Fitting a nanobody to a winged helix regulator

A tryptophan in a loop between helices marks this site on the target, a winged helix family transcriptional regulator from Actinomycetes. All structures and outcomes here are computed predictions, untested by experiment.

The target sequence, possibly one domain of the protein: MIKVQEISIDPSTRRAWRAGEEITLSRKEFDLVHALITRAGDIVTRDELMREVWHTSFWTSSKTIDVHLGWVRRKLGDDSRRPHLITTIRGKGLRFEKSSPAA

The starting nanobody: QVQLQESGGGLVQAGGSLRLSCAASRSDFRIVLANWYRQPPGMQRELVATIDDSGITEYADSVKGRFTISRDRARNTVYLQMNSLKPEDTGVYYCNALLLDLAEGDADLYWGQGTQVTVSS

Predicted starting complex, target first:
Amino acid sequence: MIKVQEISIDPSTRRAWRAGEEITLSRKEFDLVHALITRAGDIVTRDELMREVWHTSFWTSSKTIDVHLGWVRRKLGDDSRRPHLITTIRGKGLRFEKSSPAA
Amino acid sequence: QVQLQESGGGLVQAGGSLRLSCAASRSDFRIVLANWYRQPPGMQRELVATIDDSGITEYADSVKGRFTISRDRARNTVYLQMNSLKPEDTGVYYCNALLLDLAEGDADLYWGQGTQVTVSS
Repeated sequence: MIKVQEISIDPSTRRAWRAGEEITLSRKEFDLVHALITRAGDIVTRDELMREVWHTSFWTSSKTIDVHLGWVRRKLGDDSRRPHLITTIRGKGLRFEKSSPAA
Repeated sequence: QVQLQESGGGLVQAGGSLRLSCAASRSDFRIVLANWYRQPPGMQRELVATIDDSGITEYADSVKGRFTISRDRARNTVYLQMNSLKPEDTGVYYCNALLLDLAEGDADLYWGQGTQVTVSS
């Protein structure tokens, strides 16, 4: 069980919860969240995510990450304009925040 | 088993046109994001054009104004219209798409096998 802010995941059962209520993530959505939440506070590069989640080369377009991030944010309740869970770090990658940023 | 099937490649003279097609083989999968890549002889595969589910497109600078990516939702097919072709456009063209399995709700990336485009001077 990994918990950061209101999000919990269990990698052994591939189950996820938002504030104690179970949510359903697709296989790739779960893998994306897992790759980020296990490294909460650190930037995970787009290349790392493409290799780890989609098992493909660095020259492949990473737009699939953005598509999945949109779906993930909706399911986690993360505002795409002012996210508190997953921050896009332009030119570098994504970061799962350890704590909500100041309002 | 869903596959991407490319067609429309061939030999064409400089200044000519070709239209590539990329179709998902099953109607219970939806193209959510599609890309065309090309691999020129002796070079790495490079991104040529992208179209997302909303119809927003992006192009490599080398093809802007000459190539147009489009989709036909009813045919589950993506096209690349290539006009004013140049010898440097020669290469193997690959379709790459994010396909959503409508029954299971999961999406993954698929590649076509590639189609040869040869532009002679």

Numbering runs sequentially along each chain rather than by an antibody scheme. Every replacement is made in the binder and judged against the current lead, the best design so far.

Glutamate 104, in CDR3, has no steady hold on the target. What does changing it to aspartate do? Computed binding goes up, and this becomes the current lead. Asp104 forms a salt bridge with target Arg27, and binder Asp106 gains one with target Lys28. The shorter side chain probably positions its charge better.

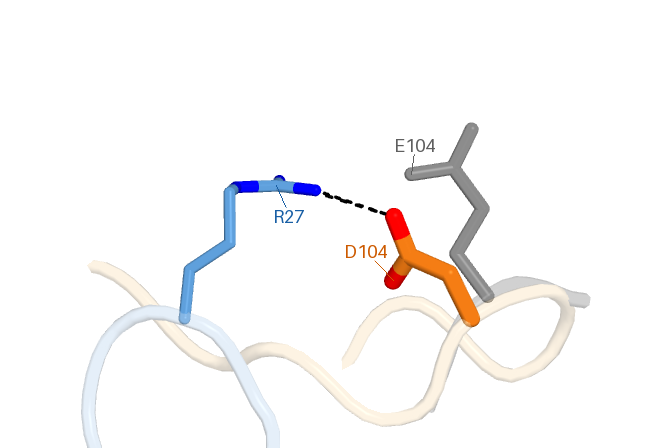
Glutamate 104 to aspartate beside Arg27, with the old side chain gray, the new one orange and the target blue. Throughout, dashed lines are the polar contacts of just the one model drawn; the description keeps to bonds found in a majority of the models.

How does leucine 98 to isoleucine fare, where the CDR3 leucine rests on target Thr64, Val67 and His68? Computed binding falls sharply, and no reliable pose emerges. Branching nearer the backbone may fit this helix surface poorly.

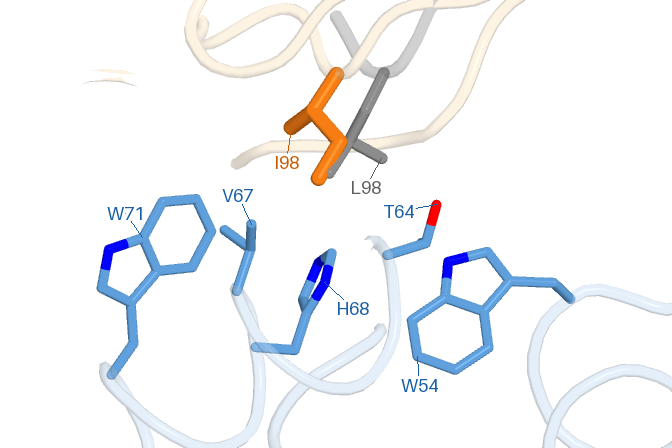
Leucine 98 to isoleucine, with target Thr64, Val67 and His68.

Leucine 109, also in CDR3, lies against target Trp54, Thr60 and Thr64. What if it becomes asparagine? The replacement is predicted to weaken binding. Asn109 hydrogen bonds to Thr64 but leaves Trp54 and Thr60, suggesting that a polar bond cannot repay the lost nonpolar packing.

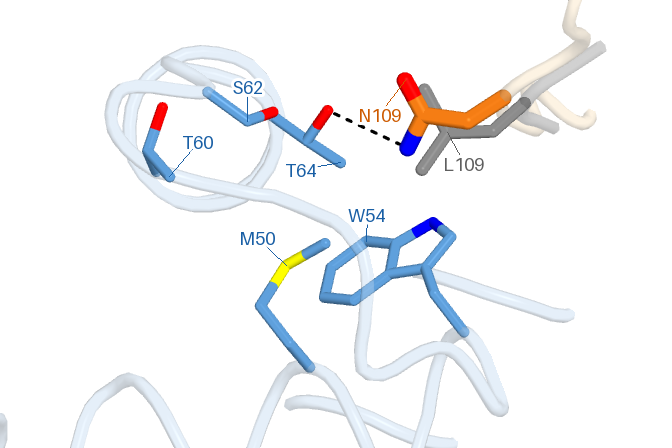
Leucine 109 to asparagine, with target Trp54, Thr60 and Thr64.

In CDR1, asparagine 35 only grazes target Ser61. What follows from making it aspartate? Computed binding stays about level. Asp35 is equally marginal, probably because it reaches no farther.

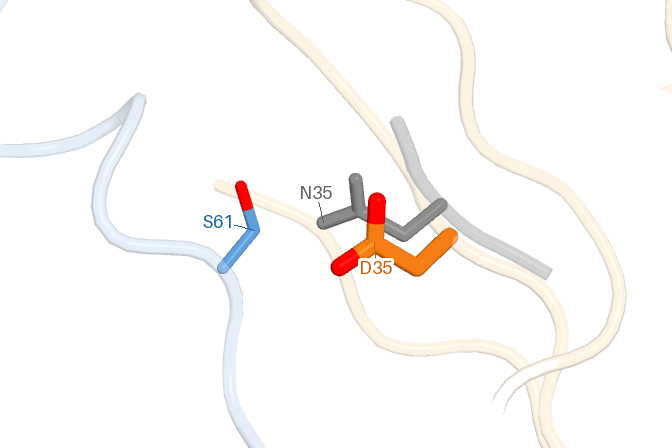
Asparagine 35 to aspartate, near target Ser61.

And asparagine 35 to glutamine, starting from that same faint contact? Computed binding rises, giving a new lead. The extra methylene apparently lets the amide reach target Ser61, where it hydrogen bonds, although binder Tyr37 loses contacts with target Trp59 and Thr60.

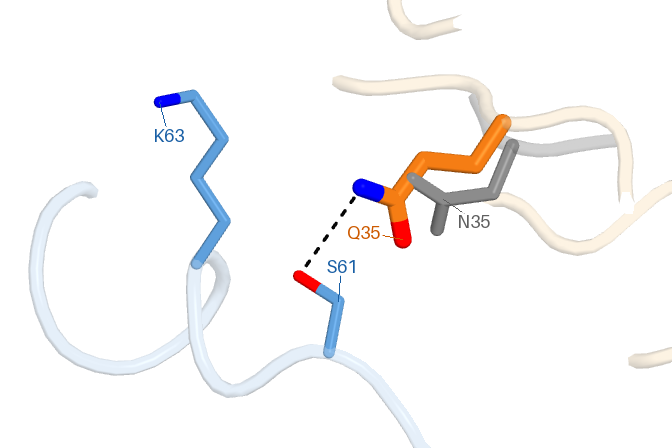
Asparagine 35 to glutamine, with target Ser61 and Lys63.

Aspartate 108, in CDR3, forms a salt bridge with target Lys28. How does a step to tyrosine turn out? It is predicted to weaken binding greatly. The ring lies against target Arg27 and Lys28, but the salt bridge is gone, as is the one from binder Asp104. This basic patch seems to favor an acid here.

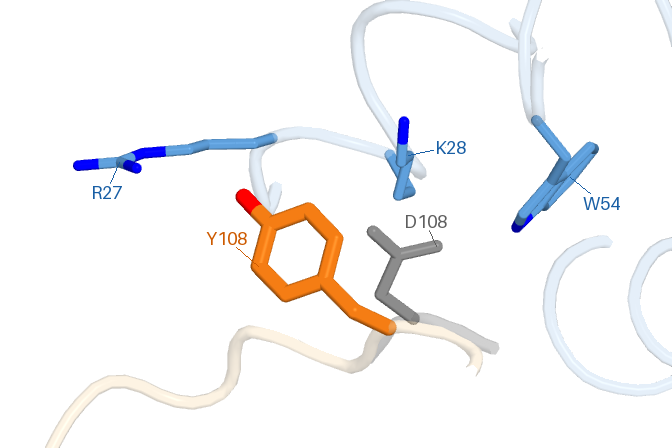
Aspartate 108 to tyrosine, with target Arg27 and Lys28.

Glycine 105 brushes target Ser26, while aspartate 106 hydrogen bonds to Ser26 and binds both backbone and charges of target Arg27 and Lys28. What of glycine 105 to tyrosine with aspartate 106 to asparagine? Computed binding hardly moves, so the lead stays. Tyr105 remains peripheral, and Asn106 keeps the backbone hydrogen bonds while losing the others and the salt bridges. Those backbone bonds may matter more than charge, though the paired replacement clouds this.

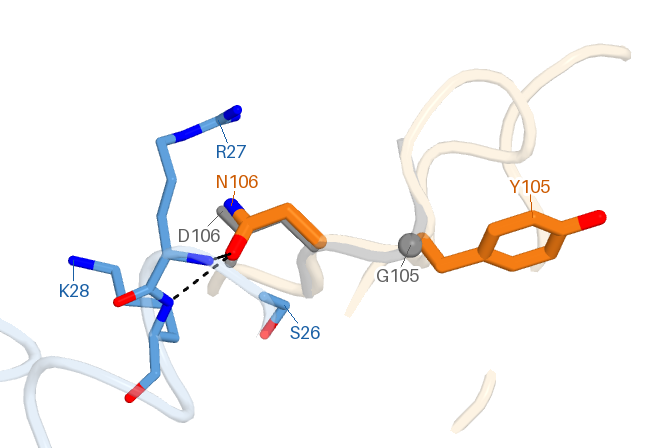
Glycine 105 to tyrosine and aspartate 106 to asparagine, with target Ser26, Arg27 and Lys28.

Suppose the step is aspartate 106 to glutamate, at those same target residues, plus leucine 109 to isoleucine, against target Trp54 and Thr64. What happens? Computed binding goes down. Ile109 keeps both partners, while Glu106 holds Arg27 but loses its bonds to Ser26 and Lys28. Extra length may be the trouble, but neither replacement is isolated.

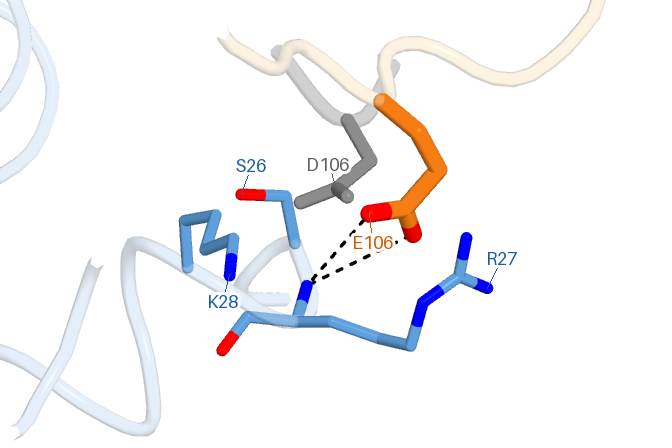
Aspartate 106 to glutamate, with target Ser26, Arg27 and Lys28.

Does glycine 105 to aspartate, at the fringe of target Ser26, make a difference? Predicted binding is essentially unchanged. Asp105 scarcely meets the target, so its charge presumably finds no partner.

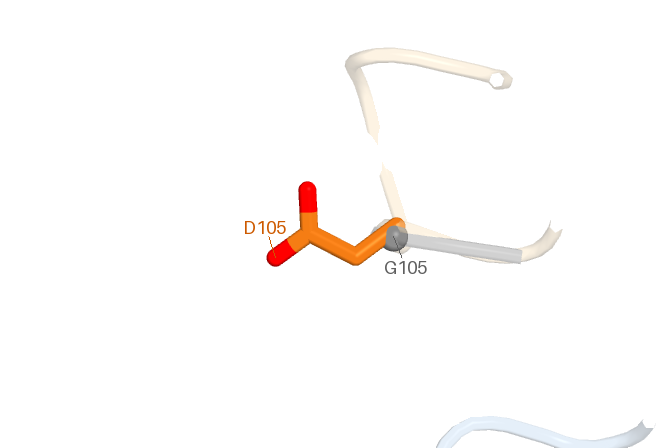
Glycine 105 to aspartate, with no target residue close enough to draw.

Aspartate 104 pairs with target Arg27, and alanine 107 sits on target Trp71 while its backbone hydrogen bonds to target His68. What comes of aspartate 104 to glutamate with alanine 107 to lysine? Computed binding drops steeply, leaving no trustworthy pose. Lysine may crowd a space suited to alanine, but the glutamate could share the blame.

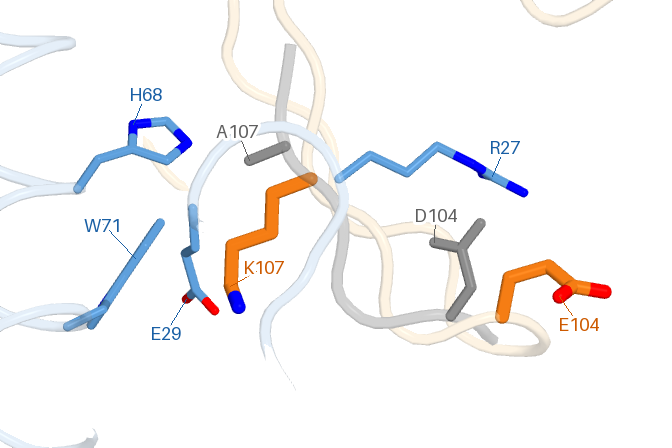
Aspartate 104 to glutamate and alanine 107 to lysine, with target Arg27, His68 and Trp71.

What about leucine 100 to valine, at a CDR3 position without steady contact, together with aspartate 108 to tyrosine, at the salt bridge to target Lys28? The pair is predicted to weaken binding severely. Val100 reaches target Trp71, but the salt bridge disappears. Tyr108 alone was already very costly, so the valine evidently does not rescue it.

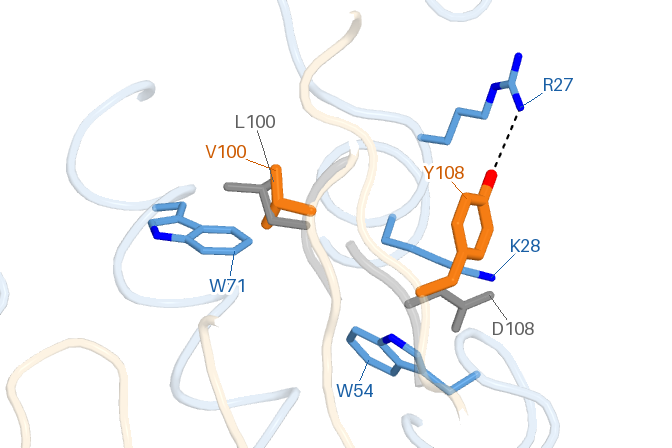
Leucine 100 to valine and aspartate 108 to tyrosine, with target Arg27, Lys28 and Trp71.

How does leucine 109 to proline play out against target Trp54 and Thr64? Computed binding goes far down. Pro109 keeps Trp54 but loses Thr64, and binder Asp108 no longer packs against target Lys28. Proline's constrained backbone may distort the loop.

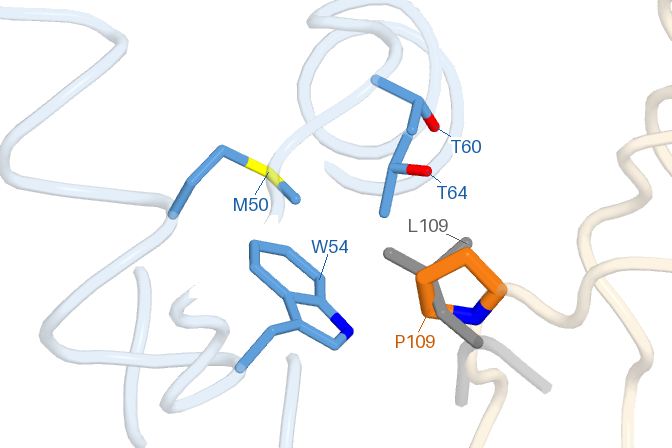
Leucine 109 to proline, with target Trp54 and Thr64.

What does aspartate 106 to glycine do, given the aspartate's bonds to target Ser26, Arg27 and Lys28? Predicted binding weakens. Only a glancing contact with Ser26 remains, and binder Asp104 loses its salt bridge too. The side chain at 106 probably steadies this stretch of CDR3.

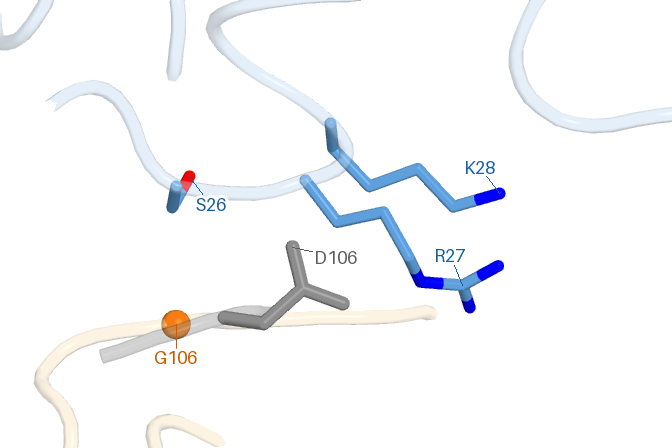
Aspartate 106 to glycine, with target Ser26, Arg27 and Lys28.

Aspartate 104 still pairs with target Arg27. What is the effect of changing it to glutamate alone? Computed binding declines. Glu104 finds no lasting contact, and binder Asp106 loses its bonds to target Lys28. This mirrors the first step, suggesting that length matters even at equal charge. The milder loss also implicates Lys107 in the earlier pairing.

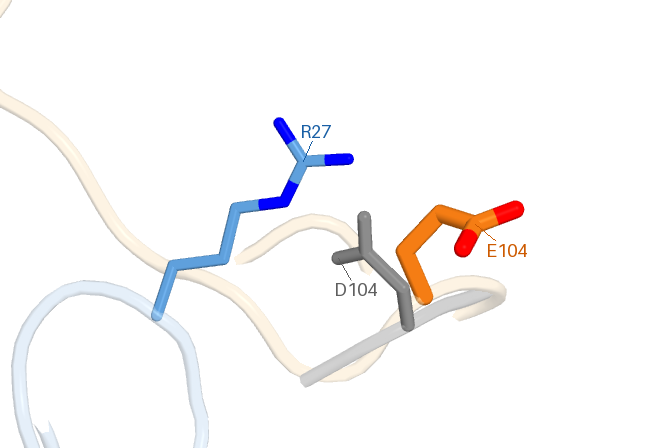
Aspartate 104 to glutamate, near target Arg27.

Leucine 33, in CDR1, touches target Lys63, while leucine 102, in CDR3, has no stable partner. What if both become tyrosine? The step is predicted to strengthen binding and becomes the current lead. Tyr33 spreads across target Lys63, Thr64 and Val67 and hydrogen bonds to the Thr64 backbone, although binder Glu58 loses its salt bridge to Lys63. Tyr102 makes no steady contact, so Tyr33 is the likelier contributor, but neither is tested alone.

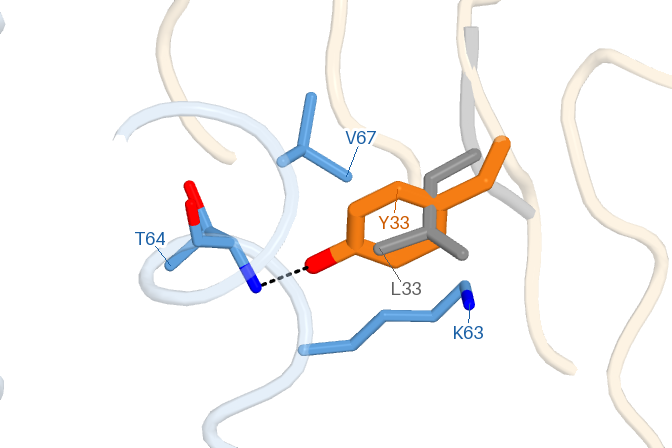
Leucine 33 to tyrosine, with target Lys63, Thr64 and Val67.

In CDR1, valine 32 leans on target Trp71, and aspartate 108 still pairs with target Lys28. Where does valine 32 to isoleucine with aspartate 108 to phenylalanine take the design? Computed binding plunges, with no dependable pose. Losing the acid is a plausible cause, as with tyrosine, while the isoleucine's share is unknown.

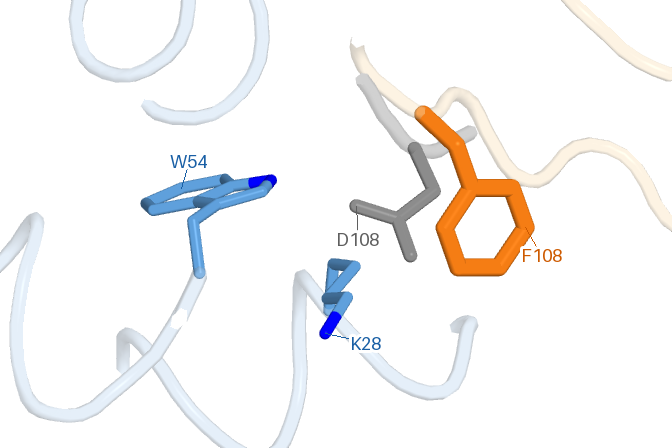
Aspartate 108 to phenylalanine, with target Lys28 and Trp54.

What results from alanine 107 to histidine, at target His68 and Trp71, with leucine 109 to serine, at target Trp54 and Thr64? Predicted binding is much weaker, and the pose is uncertain. Crowding at 107, lost packing at 109, or both could be responsible.

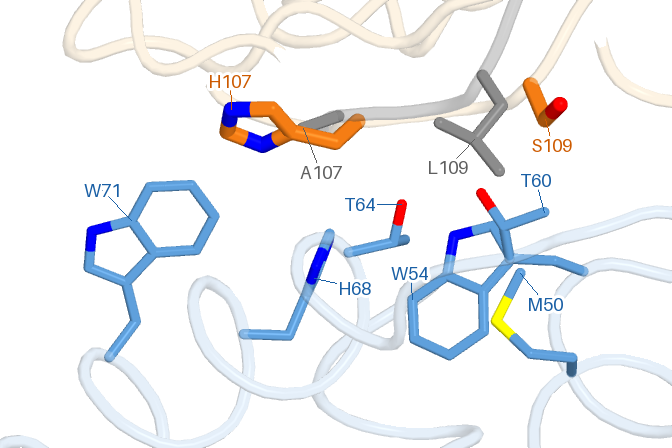
Alanine 107 to histidine and leucine 109 to serine, with target Trp54, Thr64, His68 and Trp71.

Aspartate 52, in CDR2, just skims target Lys63. Does changing it to asparagine matter? Computed binding holds roughly steady, and the lead is kept. Asn52 is similarly distant, so the charge probably contributes little.

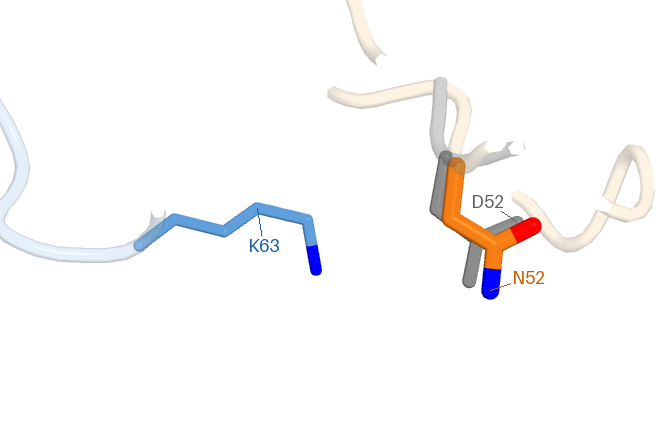
Aspartate 52 to asparagine, near target Lys63.

The best design carries glutamate 104 to aspartate, asparagine 35 to glutamine, leucine 33 to tyrosine and leucine 102 to tyrosine. Its computed binding is far above that of the start, and its interface is modelled with confidence.

Its sequence: QVQLQESGGGLVQAGGSLRLSCAASRSDFRIVYAQWYRQPPGMQRELVATIDDSGITEYADSVKGRFTISRDRARNTVYLQMNSLKPEDTGVYYCNALLLDYADGDADLYWGQGTQVTVSS

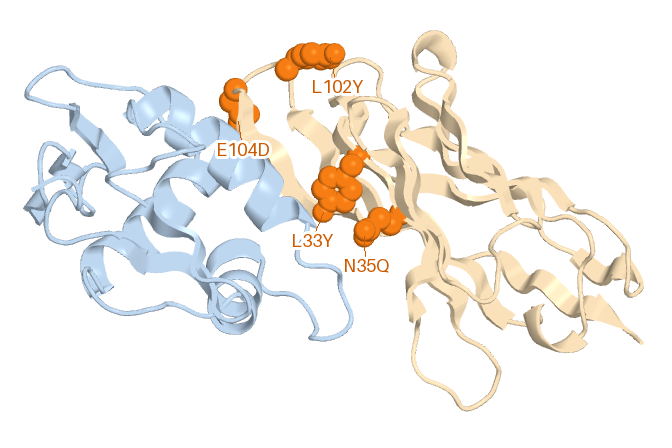
The final complex, with the target pale blue, the binder pale orange and the side chains that differ from the start as orange spheres.

At the target's Ser26, Arg27 and Lys28, the predictions favor short acids: aspartate at binder positions 104, 106 and 108, with asparagine possibly tolerated at 106. Along the target helices they favor leucine at 98 against Val67 and His68, leucine at 109 against Trp54 and Thr64, and, on evidence from paired replacements, a small alanine at 107 against Trp71 and tyrosine at 33 across Lys63, Thr64 and Val67. Glutamine at 35 supplies the reach to target Ser61, while the binder's unaltered framework covers target Phe58, Trp59 and Thr60.

Binder positions 52 and 105 appear forgiving. The predictions disfavor glutamate at 104, glycine at 106, aromatic rings at 108, isoleucine at 98, polar residues or proline at 109, and probably bulk at 107.